The target was 3-aminobutyryl-CoA ammonia lyase from Acetoanaerobium sticklandii.

Target sequence: MKSVLKIRMSAHDAHYGGGLVDGARMLQLFGDVATELLIMNDGDEGLFKAYDMVEFMAPVFAGDYIEVEGSITEQGNTSRKMIFEARKVIVPRTDINDSACDVLETPIVVCRASGTCVVPKDKQRK

Starting antibody Fv, numbered sequentially along each chain: VH: QITLKESGPTLVKPTQTLTLTCTVSGFSVKNSIINWIRQPPGKALEWLGVIIEGNRKHYNAAFMSRLTITKDNSKNQVVLTMNNMDPVDTATYYCARMLFDFGTLGLEYWGQGTLVTVSS VL: DIQMTQSPSSLSASVGDRVTITCKASQDIKSYLAWYQQKPGKAPKLLIYDASIRFTGVPDRFSGSGYGTDFTFTISSLQPEDIATYFCQQGYNIRLTFGQGTKLEIK

All structures and changes in binding described here were predicted, and none was measured.

The first design combined heavy H58F with light K30E and was expected to leave binding about the same. Light Lys30 had made no lasting contact, whereas the glutamate lay against target His15 and hydrogen-bonded to it. Heavy His58 had rested on target Gly18, which the phenylalanine only grazed. The antibody also shifted, taking heavy Ile33 off target Leu20 and bringing heavy Glu53 near the like charge of target Asp64. Gains and losses may have cancelled, and the starting antibody remained the parent.

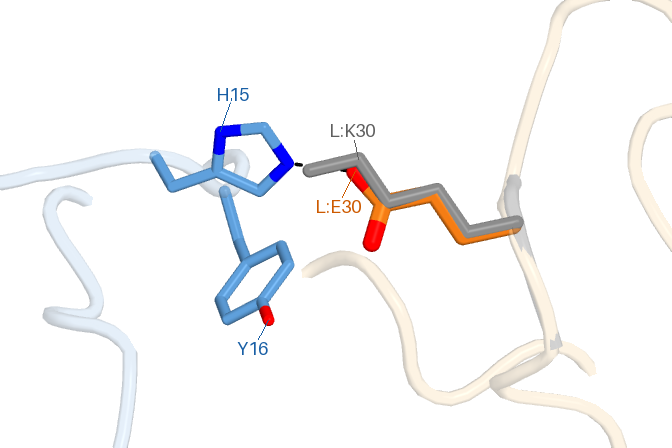
Light K30E near target His15 and Tyr16, with the parent laid onto the new pose; the old side chain is gray, the new one orange and the target residues blue. In every panel, a dashed line is a polar contact in that particular model; the description keeps to bonds found in a majority of the models.

Heavy I52Y/R56V/D101L was expected to hurt binding severely. In the parent, heavy Ile52 and Arg56 of CDR-H2 both lay against target Phe61, while heavy Asp101 of CDR-H3 touched target Phe56 and shared a backbone hydrogen bond with target Gly23. The new design could not be placed reliably on the target, so there were no new contacts to compare, and no single substitution could be blamed. All three were discarded.

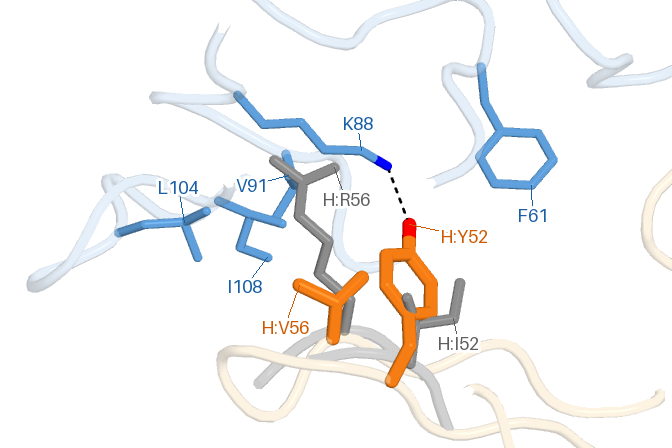
Heavy I52Y/R56V with target Phe61, Lys88, Val91, Leu104 and Ile108, the parent laid onto the new pose.

On its own, heavy D101F was expected to help slightly. The phenylalanine found no steady partner, and the backbone hydrogen bond to target Gly23 disappeared. As the pose shifted, heavy Arg56 gained a salt bridge to target Asp64, although contacts with target Tyr16, Gly18 and Leu20 were lost elsewhere. Any benefit was therefore probably indirect, arising from how the antibody sat. This design became the parent.

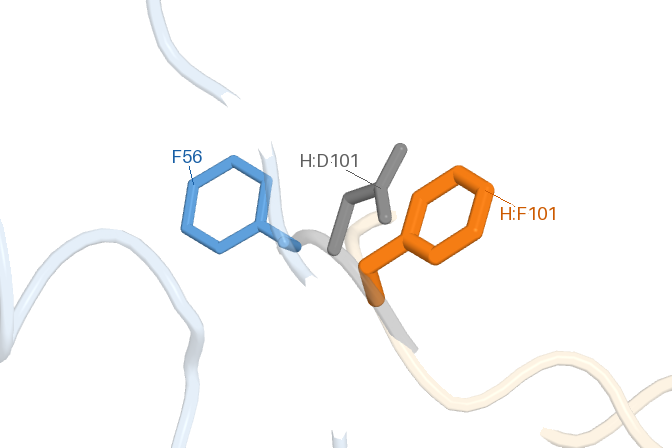
Heavy D101F with target Phe56.

Next came heavy F100Y with light N93E/R95F, a combination expected to help. Heavy Tyr100 kept the phenylalanine's contacts with target Ala58 and Pro59, exchanged target Met57 for Phe56, and added a hydrogen bond to the backbone of target Gly23. In CDR-L3, light Glu93 settled against target Gly17, which the asparagine had only brushed, and light Phe95 covered target Gly17 and Gly18, where the arginine had found no hold. Glycines leave their backbone exposed, offering a plausible seat for a flat ring.

The accompanying shift gave heavy Lys30 a salt bridge to target Glu105, set heavy Asn31 against target Ile108, and let the backbone of heavy Gly54 hydrogen-bond to target Arg93. Credit could not be divided among the three substitutions, and all were carried forward.

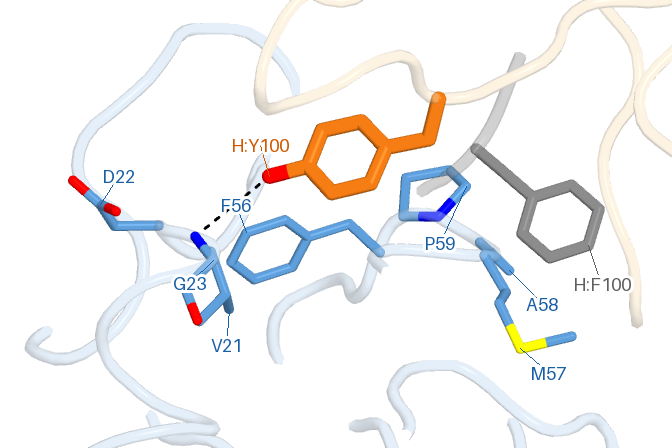
Heavy F100Y with target Gly23, Phe56, Ala58, Pro59 and their neighbors, the parent laid onto the new pose.

Shortening a CDR-H2 side chain by one methylene, in heavy E53D, was expected to hurt greatly. The aspartate kept the salt bridge to target Lys88 and the contact with target Ile108, but no longer lay against the lysine as the glutamate had. The antibody moved, breaking the links to target Glu105 and Arg93 and carrying heavy Asn31 over to target Met57 and Ala58. Perhaps the shorter acid could reach its partner only by pulling the interface out of register. The parent was retained.

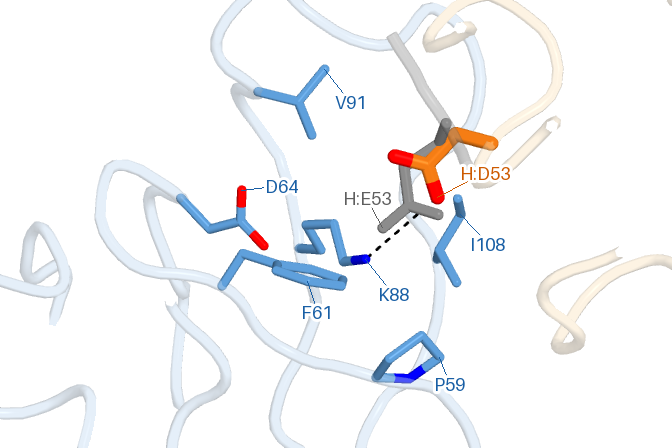
Heavy E53D among target Pro59, Phe61, Asp64, Lys88, Val91 and Ile108.

Light Y32F/F95R was expected to hurt. In CDR-L1, light Phe32 leaned on target Tyr16 as the tyrosine had, though light Lys30 lost its hydrogen bond to that residue. The restored light Arg95 gave up the ring's cover of target Gly17 and Gly18, merely skimming the latter, and heavy His58 also left target Gly18. Uncovering the glycines was a likely cause, but the missing hydroxyl at light position 32 may have contributed. Neither substitution was kept.

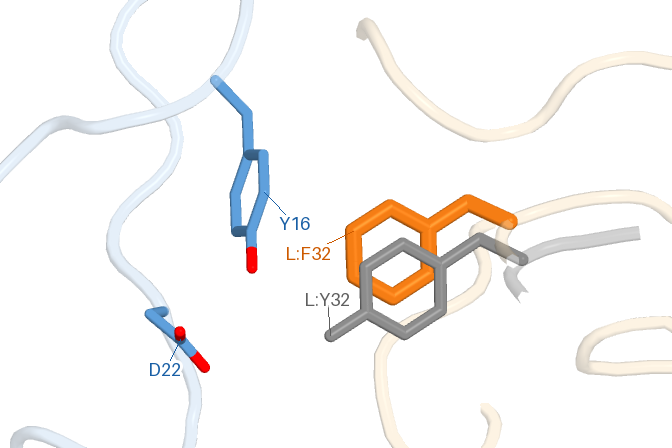
Light Y32F beside target Tyr16 and Asp22.

The single substitution light F95L was expected to hurt by a wide margin. Leucine, although hydrophobic, held neither of the phenylalanine's contacts with target Gly17 and Gly18. The effect spread to the other chain as the pose changed: heavy Lys30 lost target Glu105, and heavy Asn31 slid from target Ile108 to Met57 and Ala58. This suggested that the glycine loop needed a broad aromatic face, which a branched side chain could not supply. Light Phe95 stayed.

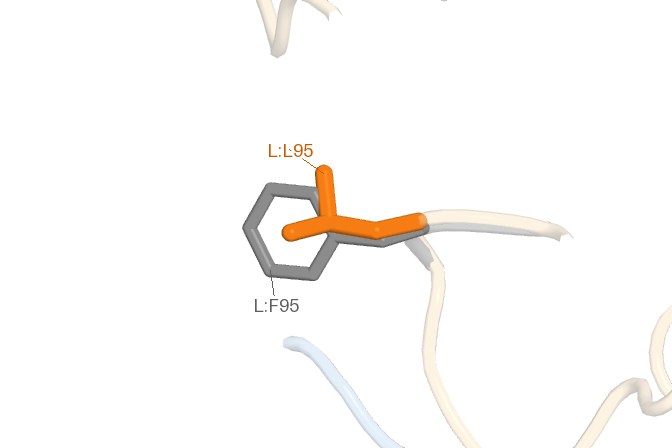
Light F95L with the parent laid onto the new pose and no target residue near enough to be drawn.

Pairing heavy H58F with light Y92L was expected to help. Heavy Phe58 kept the histidine's contact with target Gly18 and also reached target Phe61, while light Leu92 took over the tyrosine's place against target Tyr16. Heavy Tyr100 lost its hydrogen bond to target Gly23 but gained contact with target Met57. The meeting of two phenyl rings offered a reasonable explanation, though the substitutions were not separated. Heavy H58F had made no such contact in the first design, so its value may have depended on the pose. Both substitutions entered the parent.

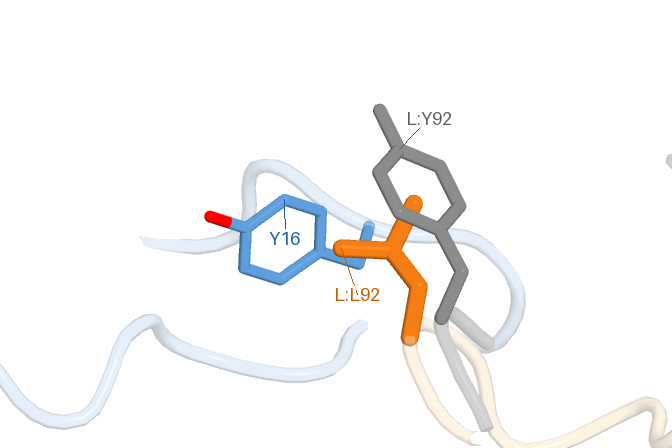
Light Y92L beside target Tyr16.

Heavy E108D with light K30E was expected neither to help nor to hurt. Heavy position 108, in CDR-H3, had no stable contact with either acid in place. Light Glu30 preserved the lysine's hydrogen bond to target Tyr16 but forfeited its salt bridge to target Asp22, and some CDR-H3 contacts were rearranged. Tolerance of the charge reversal suggested that this bridge was worth little, as is common for ion pairs exposed to water. The parent was unchanged.

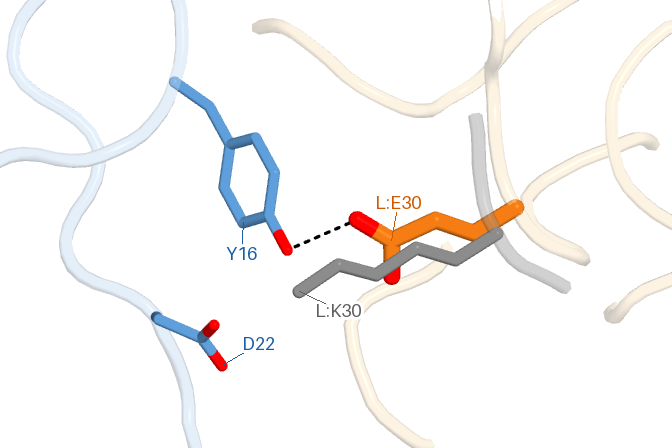
Light K30E near target Tyr16 and Asp22.

The design carrying heavy S32A/F102G was expected to help a little. Neither serine nor alanine at heavy position 32, in CDR-H1, engaged the target. Heavy Phe102 had only glanced off target Val54 and Phe56, and the glycine made no steady contact. The contacts did not explain the gain, although they suggested that the ring was dispensable. Both substitutions were adopted.

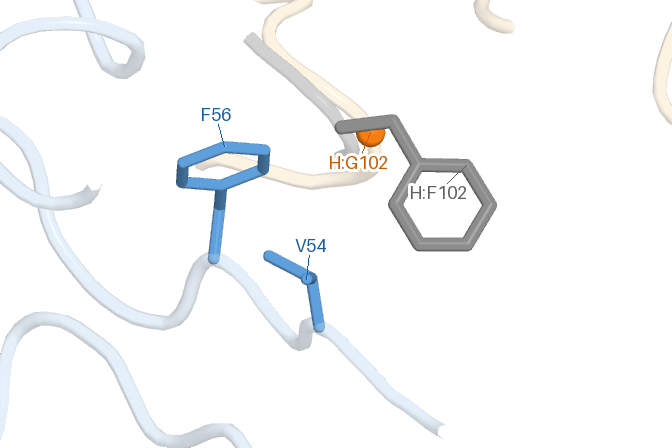
Heavy F102G with target Val54 and Phe56.

Heavy E108D and light K30E were then applied to this new parent and were expected to make no appreciable difference. Heavy Asp108, like the glutamate, had no target partner. Light Glu30 again lost the bridge to target Asp22 and kept the hydrogen bond to target Tyr16, this time also resting against that residue. The exchange appeared roughly even, and the pair was set aside.

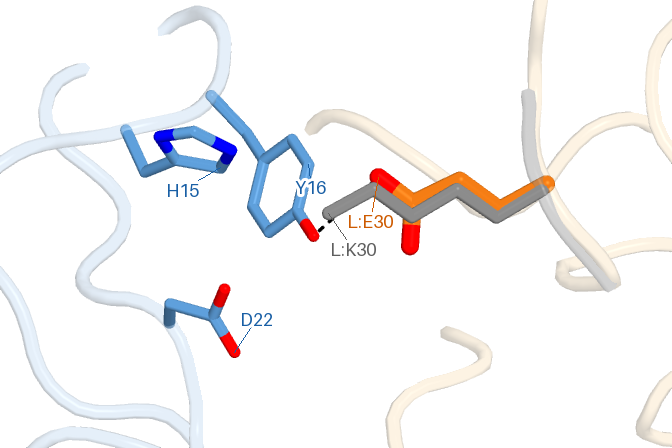
Light K30E with target His15, Tyr16 and Asp22.

Heavy L99G together with light K30E was expected to help. Light Glu30 made the same exchange as in the preceding design, giving up target Asp22 for closer contact with target Tyr16. Heavy position 99 had no steady target contact as either leucine or glycine. Since every earlier pairing of light K30E had been neutral, the glycine was a plausible contributor, perhaps by letting CDR-H3 relax, but it was not tested alone and the contacts showed no mechanism. This design became the parent.

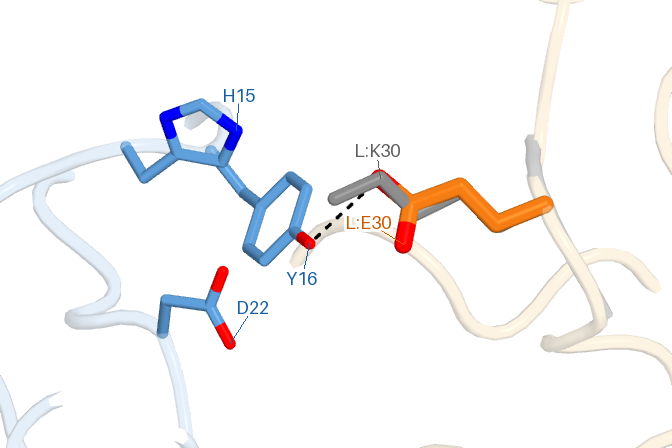
Light K30E alongside target His15, Tyr16 and Asp22.

Combining heavy F58L with light E30F/Y32W was expected to hurt. Heavy Leu58 still met target Gly18 but no longer reached target Phe61. Light Phe30 lost the glutamate's hydrogen bond to target Tyr16 and scarcely met that residue, while light Trp32 maintained the tyrosine's contact with it. Nearby, light Glu93 came off target Gly17, and light Ile94 lost its backbone hydrogen bond to the same glycine. Any of these losses could have mattered, and the design was dropped.

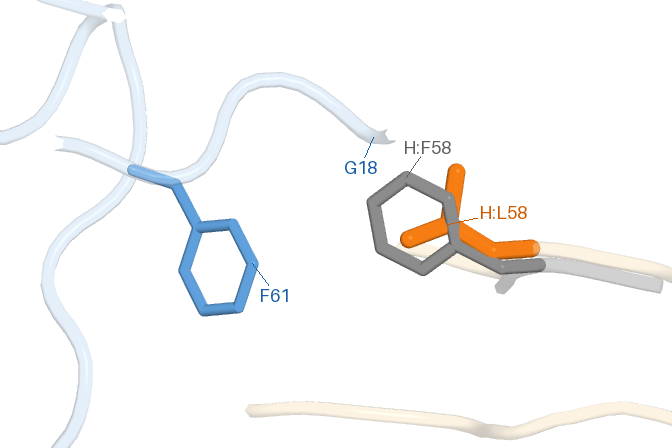
Heavy F58L with target Gly18 and Phe61.

With heavy I33L/G102S, binding was expected to stay much as it was. Heavy Leu33 sat on target Pro59 as the isoleucine had, suggesting that either aliphatic shape suited the proline ring. Heavy Ser102 made no steady contact where the glycine had at most brushed target Phe56. Heavy Arg56 picked up target Phe61 without evident net benefit, and the parent was kept.

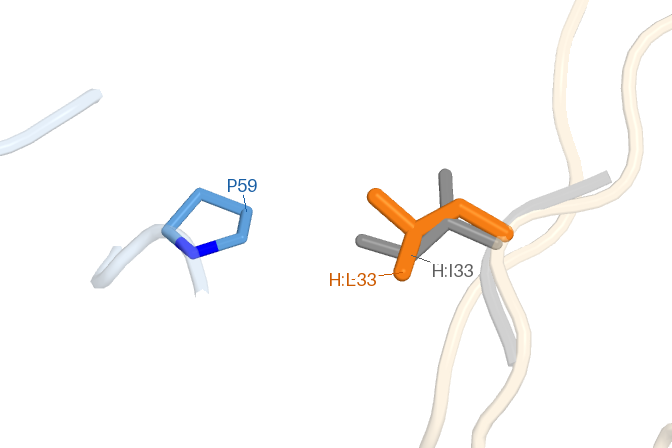
Heavy I33L beside target Pro59.

Heavy G54E and light F95T were together expected to hurt. Heavy Glu54 replaced the glycine's backbone hydrogen bond to target Arg93 with a salt bridge to target Lys88 and contacts with target Val91 and Ile108. Light Thr95, however, let go of target Gly17 and Gly18. In the shifted pose heavy Arg56 gained contacts, but CDR-H1 lost target Glu105 and Ile108. The result agreed with the earlier replacements of light Phe95, though the effect of heavy Glu54 itself remained unknown. Neither substitution was carried forward.

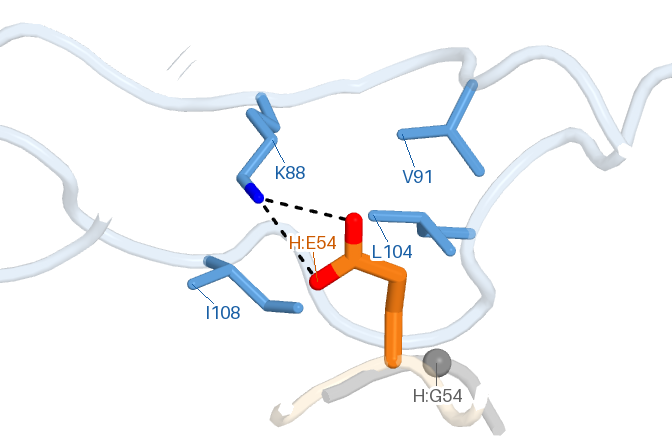
Heavy G54E with target Lys88, Val91, Leu104 and Ile108, the parent laid onto the new pose.

A design joining heavy L105F to light E30S/E93D was expected to hurt. Heavy Phe105 kept the leucine's contact with target Pro59 and added target Leu20. Light Ser30 lost the glutamate's hold on target Tyr16, and although light Asp93 still touched target Gly17, the backbone hydrogen bond from light Ile94 to that glycine disappeared. The light-chain losses seemed to outweigh the added hydrophobic contact, and the parent stood.

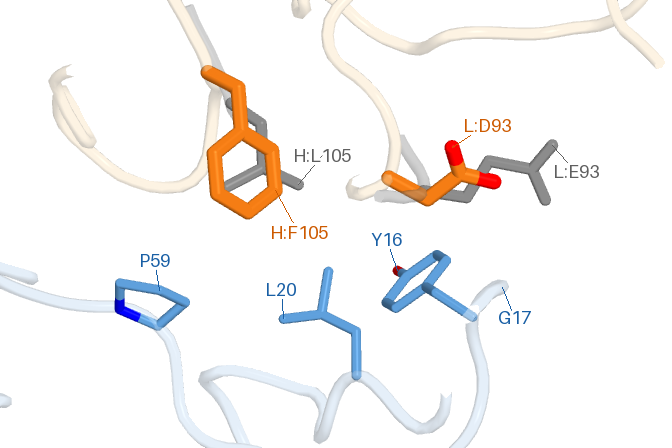
Light E93D and heavy L105F with target Tyr16, Gly17, Leu20 and Pro59.

The best design overall was thus the one completed by heavy L99G and light K30E. It carried heavy S32A/H58F/L99G/F100Y/D101F/F102G and light K30E/Y92L/N93E/R95F. Its interface was modelled with confidence, and it was predicted to bind far better than the starting antibody.

Final sequence: VH: QITLKESGPTLVKPTQTLTLTCTVSGFSVKNAIINWIRQPPGKALEWLGVIIEGNRKFYNAAFMSRLTITKDNSKNQVVLTMNNMDPVDTATYYCARMGYFGGTLGLEYWGQGTLVTVSS VL: DIQMTQSPSSLSASVGDRVTITCKASQDIESYLAWYQQKPGKAPKLLIYDASIRFTGVPDRFSGSGYGTDFTFTISSLQPEDIATYFCQQGLEIFLTFGQGTKLEIK

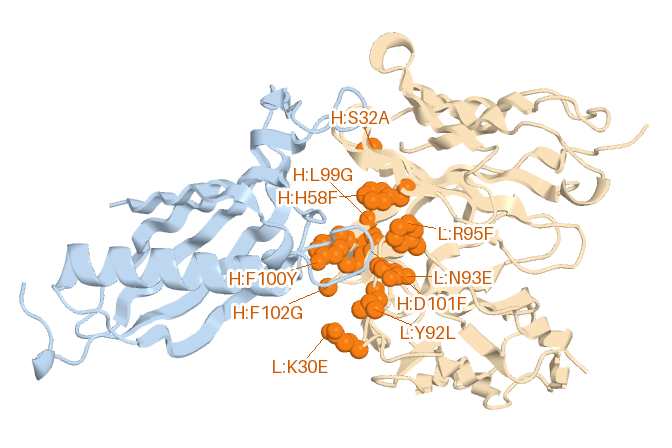
The whole final complex, with the target pale blue, the antibody pale orange and the side chains that differ from the start as orange spheres.

The predictions favored a binder that closely covered the target loop from Tyr16 to Gly18. The clearest preference was for phenylalanine at light position 95, over the two glycines, with light Glu93 and the backbone hydrogen bond of light Ile94 beside it. Target Tyr16 was best surrounded by light Tyr32, light Leu92 and a long hydrogen-bonding side chain of either charge at light position 30. The target stretch from Phe56 to Phe61 suited aromatic rings at heavy positions 58 and 100, supported by aliphatic side chains at heavy positions 33, 52 and 105. Among the polar contacts, the favored pose paired a full-length glutamate at heavy position 53 with target Lys88, heavy Lys30 with target Glu105, heavy Arg56 with target Asp64, and the backbone of heavy Gly54 with target Arg93. Glycine sufficed at heavy positions 99 and 102.

The predictions argued most strongly against shortening heavy Glu53 or removing the ring of light Phe95. Less directly, they disfavored combinations that broke the light-chain hydrogen bonds to target Tyr16 and Gly17, even when larger side chains added contact elsewhere.